Client: A tryptophan sits on a helix of my target, an archaeal DUF1947 domain-containing protein, facing my 84-residue minibinder.

The target: MARAGRELKLKGRHRLKEKEARRILEGLKENFGIELEEESLDIARLGEVEVILSRKEPLLFRRPGEVWVPTLYLLLKHPEAKRRVTVDMGGVKAVSGGANVMAPGVVDCYREVKEGDIVWVADERHGRPLAVGVALMDSEKMVRERRGVAVKSLHHVGDRIWEIGAETS

The starting binder: QPVDFFDEVPRQVFKLAQRYGIFPGMSYEEFLRHAQNSFDGLREGRRQLRRLLRRSTDAAERAELRELLQLFAIRRLQLLAAQQ

Co-folded model of the target and the binder:
């Protein structure tokens, strides 16, 4: 029988090796223009997901074999980050709750986004990061299309990754 | 012109919190100050909601508790964004 549904806690937390940390930081700078100054990064697992943390704050996550994905915590600190997709205010509730971004809701997209890129989603009024996901359209198509999914959501406010940083213990 | 959903969060949270006895006996102004504009208050509210959710077996109640947890998460995002 399946156990009670409280098993998803961080496991195996240990210090990330320096070479791997450097590689991750280089990728952040190249892909998002984020220069992270953390000296000590840890890695842990949350179910099948690997998580990179500084103190209690998750900064990146991925499934093994996939690319590293920035968390909303990291993007809150870097409003200037590349690969931003801006959505209208009508989409804020749905997107913050984990809905995919539909093309009609996109009002702007960072110019170098390609299909398959990891992108972050922000509201048009305040630039608040609402979600992180995979672009299903390039930047030109995203703002031109009036139907279809523009971004497939991977991470949103209140999800399991978000909750790592909200942990009270 | 569309309303910013995030500005409605504290009112929605207050209504649901009253129903589940989270921070009982507060006026809306007291609730806003103690439970929605404080990281400690948000953390305590989240803890109480998770406790209620662990005990709940009713599907409708569980859905409302998850919605309330989501609203607390959104409020936390608002406070974090304001620190930047």
């Amino acid at each position: 029988m399946a156990r009670a549904g409280r098993e998803l806690k961080l496991k195996g937390r240990h210090r990330l090796k320096e070479k791997e940390a450097r590689r991750i930081l280089e990728g952040l700078k190249e892909n998002f223009g984020i220069e992270l100054e953390e000296e000590s990064l840890d890695i842990a697992r949350l179910g099948e997901v690997e998580v990179i943390l500084s103190r209690k704050e998750p900064l990146l996550f991925r499934r093994p074999g996939e690319v590293w994905v920035p968390t909303l915590y990291l993007l809150l600190k870097h409003p200037e980050a590349k690969r931003r997709v801006t959505v209208d205010m009508g989409g804020v509730k749905a997107v913050s709750g984990g809905a995919n971004v539909m093309a009609p809701g996109v009002v702007d997209c960072y110019r170098e986004v390609k299909e398959g890129d990891i992108v972050w989603v922000a509201d048009e009024r305040h630039g608040r990061p609402l979600a992180v996901g995979v672009a299903l359209m390039d930047s030109e198509k995203m703002v031109r299309e009036r139907r279809g999914v523009a971004v497939k959501s991977l991470h949103h406010v209140g999800d399991r990754i978000w909750e790592i940083g909200a942990e009270t213990s | 012109q569309p309303v910013d959903f995030f500005d409605e969060v504290p009112r929605q949270v207050f209504k649901l919190a009253q129903r589940y006895g989270i921070f009982p006996g507060m006026s809306y102004e007291e609730f806003l100050r103690h439970a929605q504009n404080s990281f400690d208050g948000l953390r305590e509210g989240r803890r109480q909601l998770r406790r209620l959710l662990r005990r709940s077996t009713d599907a409708a109640e569980r859905a409302e508790l998850r919605e309330l947890l989501q609203l607390f998460a959104i409020r936390r995002l608002q406070l974090l964004a304001a620190q930047q």

Consultant: That is the target's Trp162. All structures and outcomes here are computed predictions, untested by experiment. Each mutant is compared with the reference, the best design so far.

Client: Does R43Q bind better or worse than the start?

Consultant: Far worse, by prediction. The binder's Arg43, on helix 3, only grazes the target's Ala166 and Thr168, yet with glutamine no reliable pose emerges. Losing positive charge near the target's Glu167 may matter.

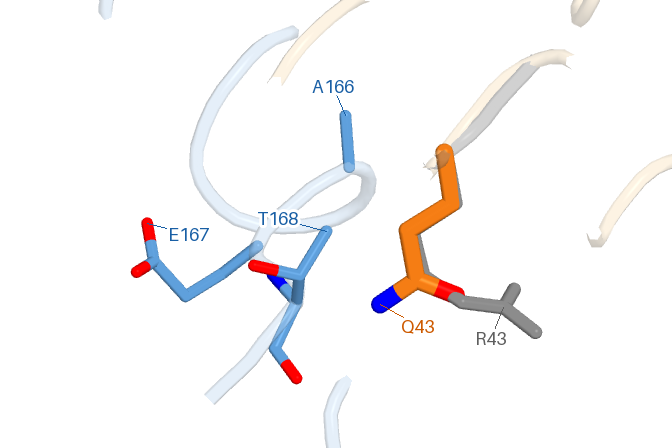
R43Q overlaid on the earlier pose by target Ala166, Glu167 and Thr168, with the old side chain gray, the new orange and the target blue. Throughout, dashed lines are the polar contacts of just the one model drawn; some don't hold up in repeat predictions, and the text doesn't count them.

Client: Can I order I74V without losing binding?

Consultant: Yes, predicted binding improves, making this the reference. Both side chains on helix 4 just brush the target's Ser96 and Val157. The smaller one may let the binder settle differently: its Phe5 gains target Val92, its Phe6 gains Met89, and its Asp4 trades Met89 and Arg128 for a salt bridge with Arg125.

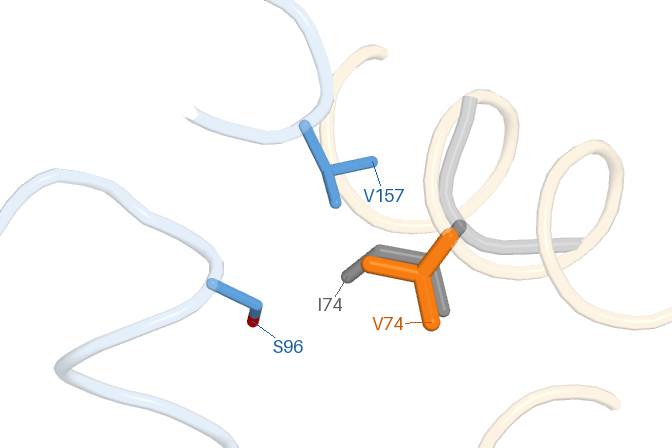
I74V beside target Ser96 and Val157.

Client: Does D40E hurt?

Consultant: Yes, badly: the model finds no convincing pose. The binder's Asp40, on helix 3, has no lasting target contact, so the contacts don't explain this.

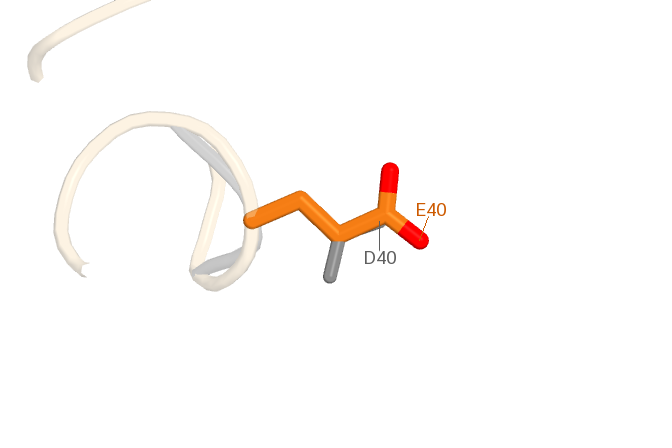
D40E overlaid on the earlier pose, with no target residue close enough to draw.

Client: With Q70E, is the complex more or less stable?

Consultant: Much less stable, in prediction, with no dependable pose. The binder's Gln70, on helix 4, hydrogen-bonds to the backbone of target Ser96 and Val157. Glutamate cannot donate hydrogen bonds as the amide does, and probably brings an unwelcome charge.

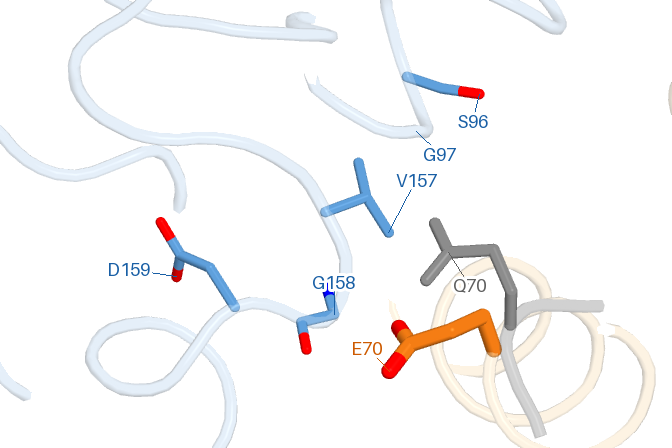
Q70E overlaid on the earlier pose near target Ser96, Val157 and Asp159.

Client: What does Q78V do?

Consultant: It strengthens predicted binding and becomes the reference. Glutamine on helix 4 hardly reaches the target's Arg128, whereas valine rests against it, plausibly using the arginine's greasy stem. The binder's Arg43 also gains target Ser169, while its Glu67 loses a salt bridge to Lys93.

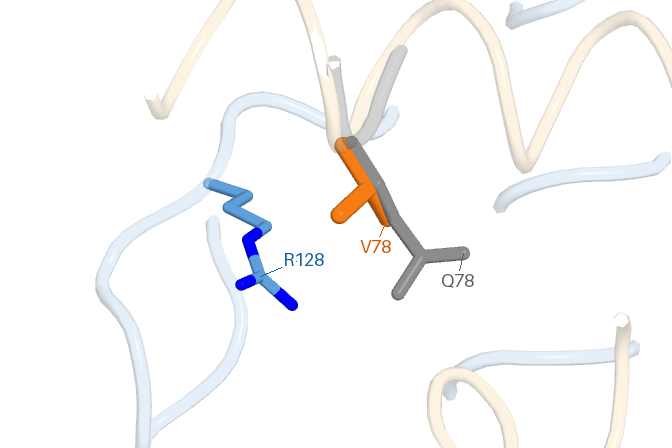
Q78V beside target Arg128.

Client: Is F5Y better or worse?

Consultant: Neither; it is predicted to be about the same. Either ring on helix 1 lies against the target's Val92 and Lys93, so the hydroxyl seems to add little.

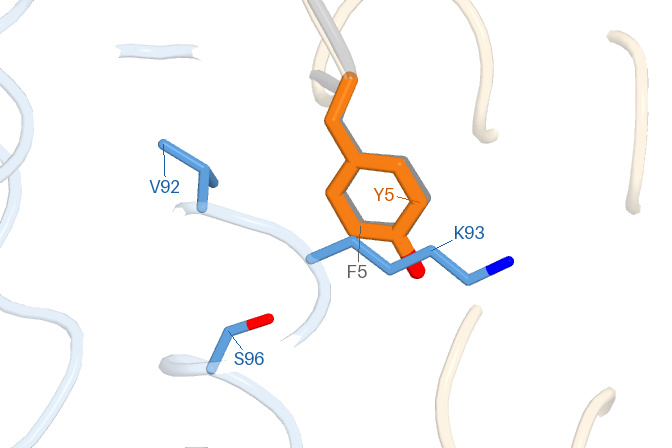
F5Y beside target Val92, Lys93 and Ser96.

Client: Is R54K safe to order?

Consultant: Yes, binding is expected to hold. Neither side chain, on helix 3, keeps a target contact here, though the binder's Arg43 slips off target Ser169.

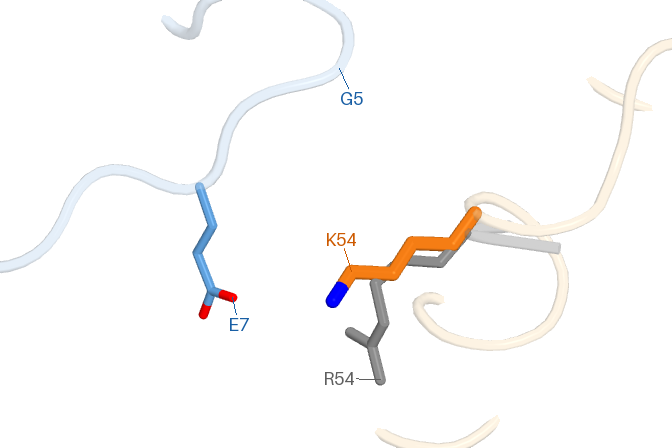
R54K near target Gly5 and Glu7.

Client: Does R62V hurt?

Consultant: No, computed binding is essentially unchanged. Neither arginine nor valine at this helix 4 position engages the target consistently.

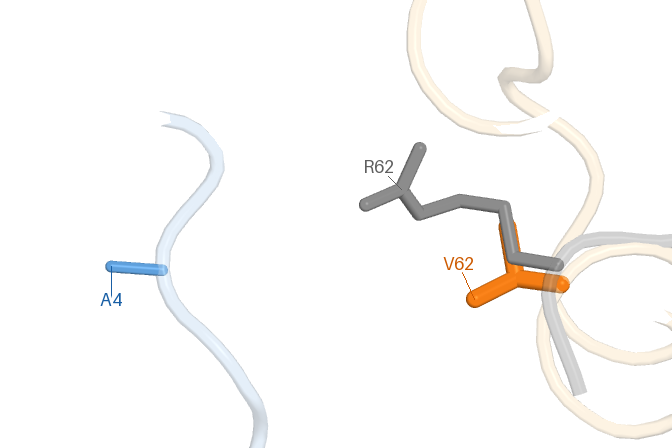
R62V near target Ala4.

Client: How stable is the complex with R46V + L77I + Q84M?

Consultant: Far less stable, as modelled. On helix 3, the binder's Arg46 forms salt bridges with target Glu163 and Glu167 and leans on Ala166; valine loses all that. At binder position 77, isoleucine keeps target Val157 and Trp162 but exchanges Leu76 for Arg128. The terminal Met84 keeps target Lys77 and loses Leu76. I suspect the lost salt bridges, but the swaps come together, so none can be singled out.

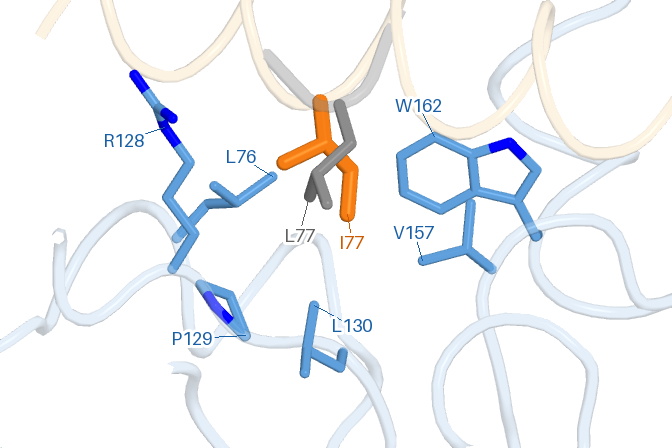
L77I among target Leu76, Arg128, Val157 and Trp162.

Client: What does R46K do?

Consultant: Nothing notable to predicted binding. Lysine keeps the bridge to target Glu163, drops Glu167 and hydrogen-bonds to Ala166's backbone, while the binder's Arg50 also reaches Glu163. Positive charge may matter more here than arginine's shape.

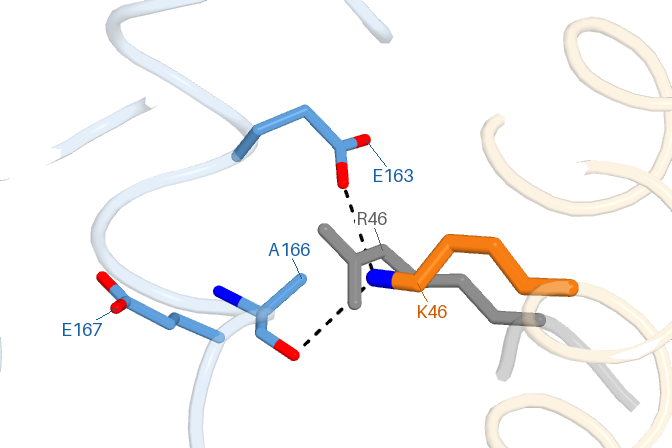
R46K beside target Glu163, Ala166 and Glu167.

Client: Better or worse with R76K?

Consultant: About level, the model says. The binder's Arg76, on helix 4, touches target Tyr73, Trp162 and Ala166 and hydrogen-bonds to Tyr73 and Gly165's backbone. Lysine retains only Trp162 and Gly165, suggesting the rest is dispensable.

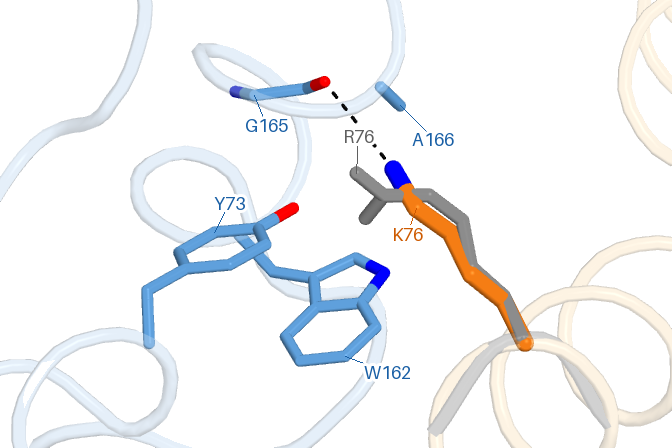
R76K among target Tyr73, Trp162, Gly165 and Ala166.

Client: Can I order R75H without worry?

Consultant: Yes, predicted binding stays steady. Neither residue at this helix 4 position holds onto the target, and small contact shifts elsewhere appear to balance out.

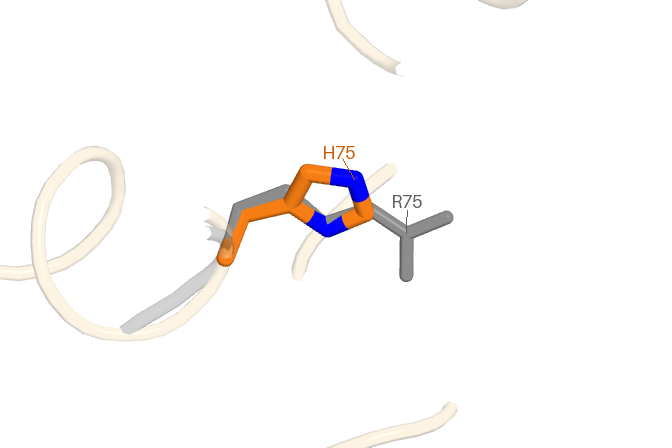
R75H, with no target residue near enough to draw.

Client: Does R62Q do any harm?

Consultant: No, expected binding barely moves. Like arginine and valine, glutamine finds no steady partner there. The binder's Arg43 gains a hydrogen bond to target Ser169's backbone, without evident benefit.

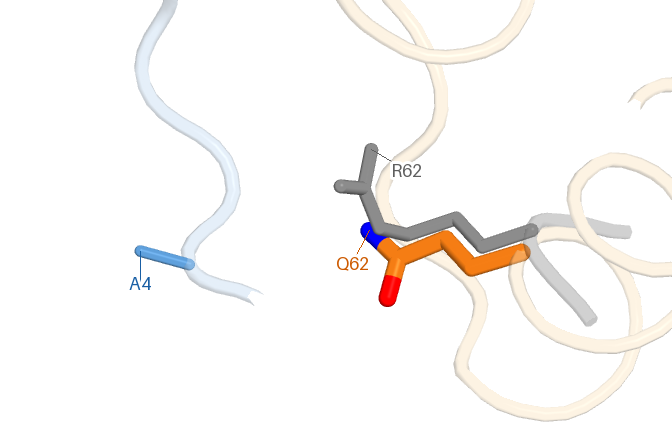
R62Q near target Ala4.

Client: More or less stable with F5D?

Consultant: The modelled complex is less stable. Aspartate abandons target Val92 and Lys93 for a salt bridge with Arg125, which the binder's Asp4 loses. The binder's Phe6 also leaves Met89 and Asp123. Since tyrosine is tolerated, ring packing is probably what this position supplies.

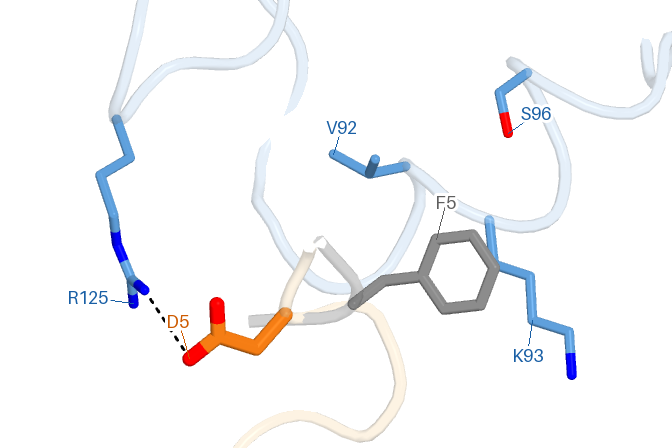
F5D near target Val92, Lys93 and Arg125.

Client: What does R50M + L80D + A81M do?

Consultant: It sharply weakens predicted binding. The binder's Met50 forfeits a salt bridge with target Glu7. Its Leu80, on helix 4, nestles against target Tyr73, Leu76 and Trp162, while aspartate keeps only Leu76. Its Met81 adds Leu76 to alanine's contact with Arg128. A charge in that oily patch looks costly, though no mutant isolates it.

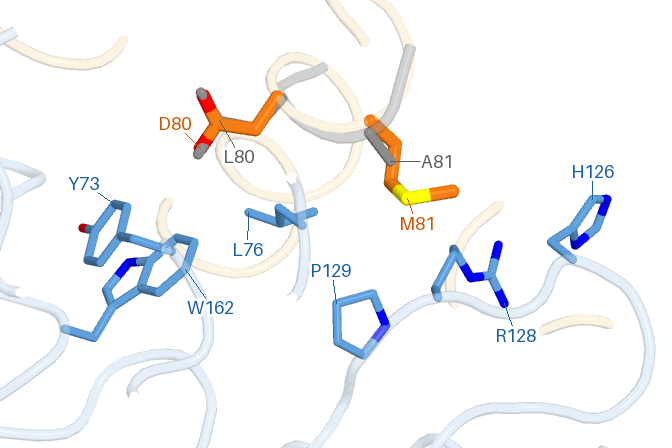
L80D + A81M among target Tyr73, Leu76, Arg128 and Trp162.

Client: Is V78R better or worse?

Consultant: Far worse, in the prediction. Valine's packing against target Arg128 gives way to two positive charges close together, which likely repel. The binder's Phe6 also loses target Met89, Asp123 and His126.

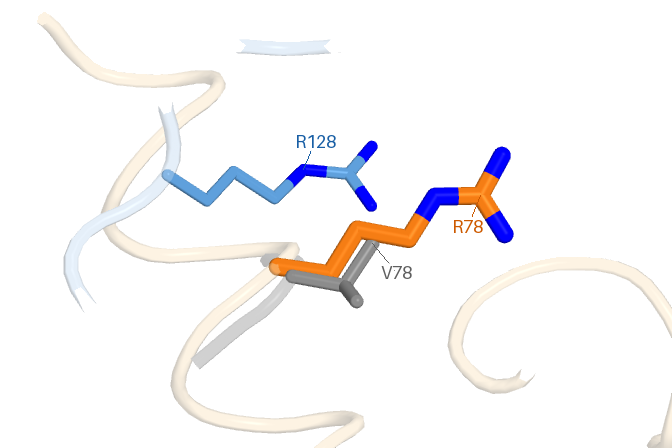
V78R beside target Arg128.

Client: Can I order V3T + V13A + R76H without losing binding?

Consultant: Yes, binding is predicted to improve, and this becomes the reference. The binder's Thr3, like valine, skims target Met89, and position 13 on helix 1 has no steady contact either way. Its His76 keeps target Trp162 and Ala166, gives up Tyr73 and Gly165, and hydrogen-bonds to Ser169. The binder's Arg43 and Arg46 gain packing on Glu167, and Arg46 on Glu163 too. Histidine may suit this aromatic neighborhood, but the credit cannot be divided among the swaps.

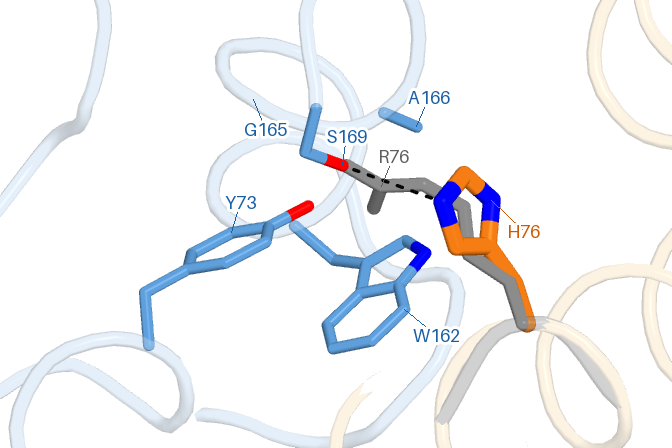
R76H among target Tyr73, Trp162, Ala166 and Ser169.

Client: Which design is best overall?

Consultant: That one, carrying V3T + V13A + I74V + R76H + Q78V. It is predicted to bind far better than the start, with a confidently modelled interface.

Its sequence: QPTDFFDEVPRQAFKLAQRYGIFPGMSYEEFLRHAQNSFDGLREGRRQLRRLLRRSTDAAERAELRELLQLFAVRHLVLLAAQQ

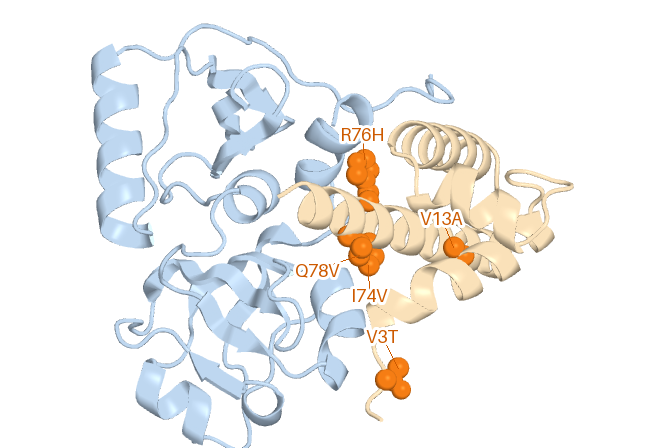
The final complex, with the target pale blue, the binder pale orange and side chains differing from the start as orange spheres.

Client: So what does this target want from a binder?

Consultant: The predictions favor nonpolar packing with well-placed polar partners around it. The binder's Leu77 and Leu80 cover the target's Trp162 and Leu76, with histidine, arginine or lysine fitting at binder position 76. Aromatic rings at binder positions 5 and 6 cover the patch around target Val92, while the binder's Asp4 pairs with Arg125. Valine is favored at binder position 74, and at 78 against target Arg128.

They also favor the binder's Gln70 for backbone hydrogen bonds, and positive side chains at 43, 46 and 50 facing the target's Glu7, Glu163 and Glu167. Binder positions 54, 62 and 75 tolerate the swaps tried.

Avoid positive charge at binder position 78, acids at 5, 70 and probably 80, and glutamine at 43. Keep the binder's Asp40 too: even without a steady contact, lengthening it to glutamate costs the predicted pose.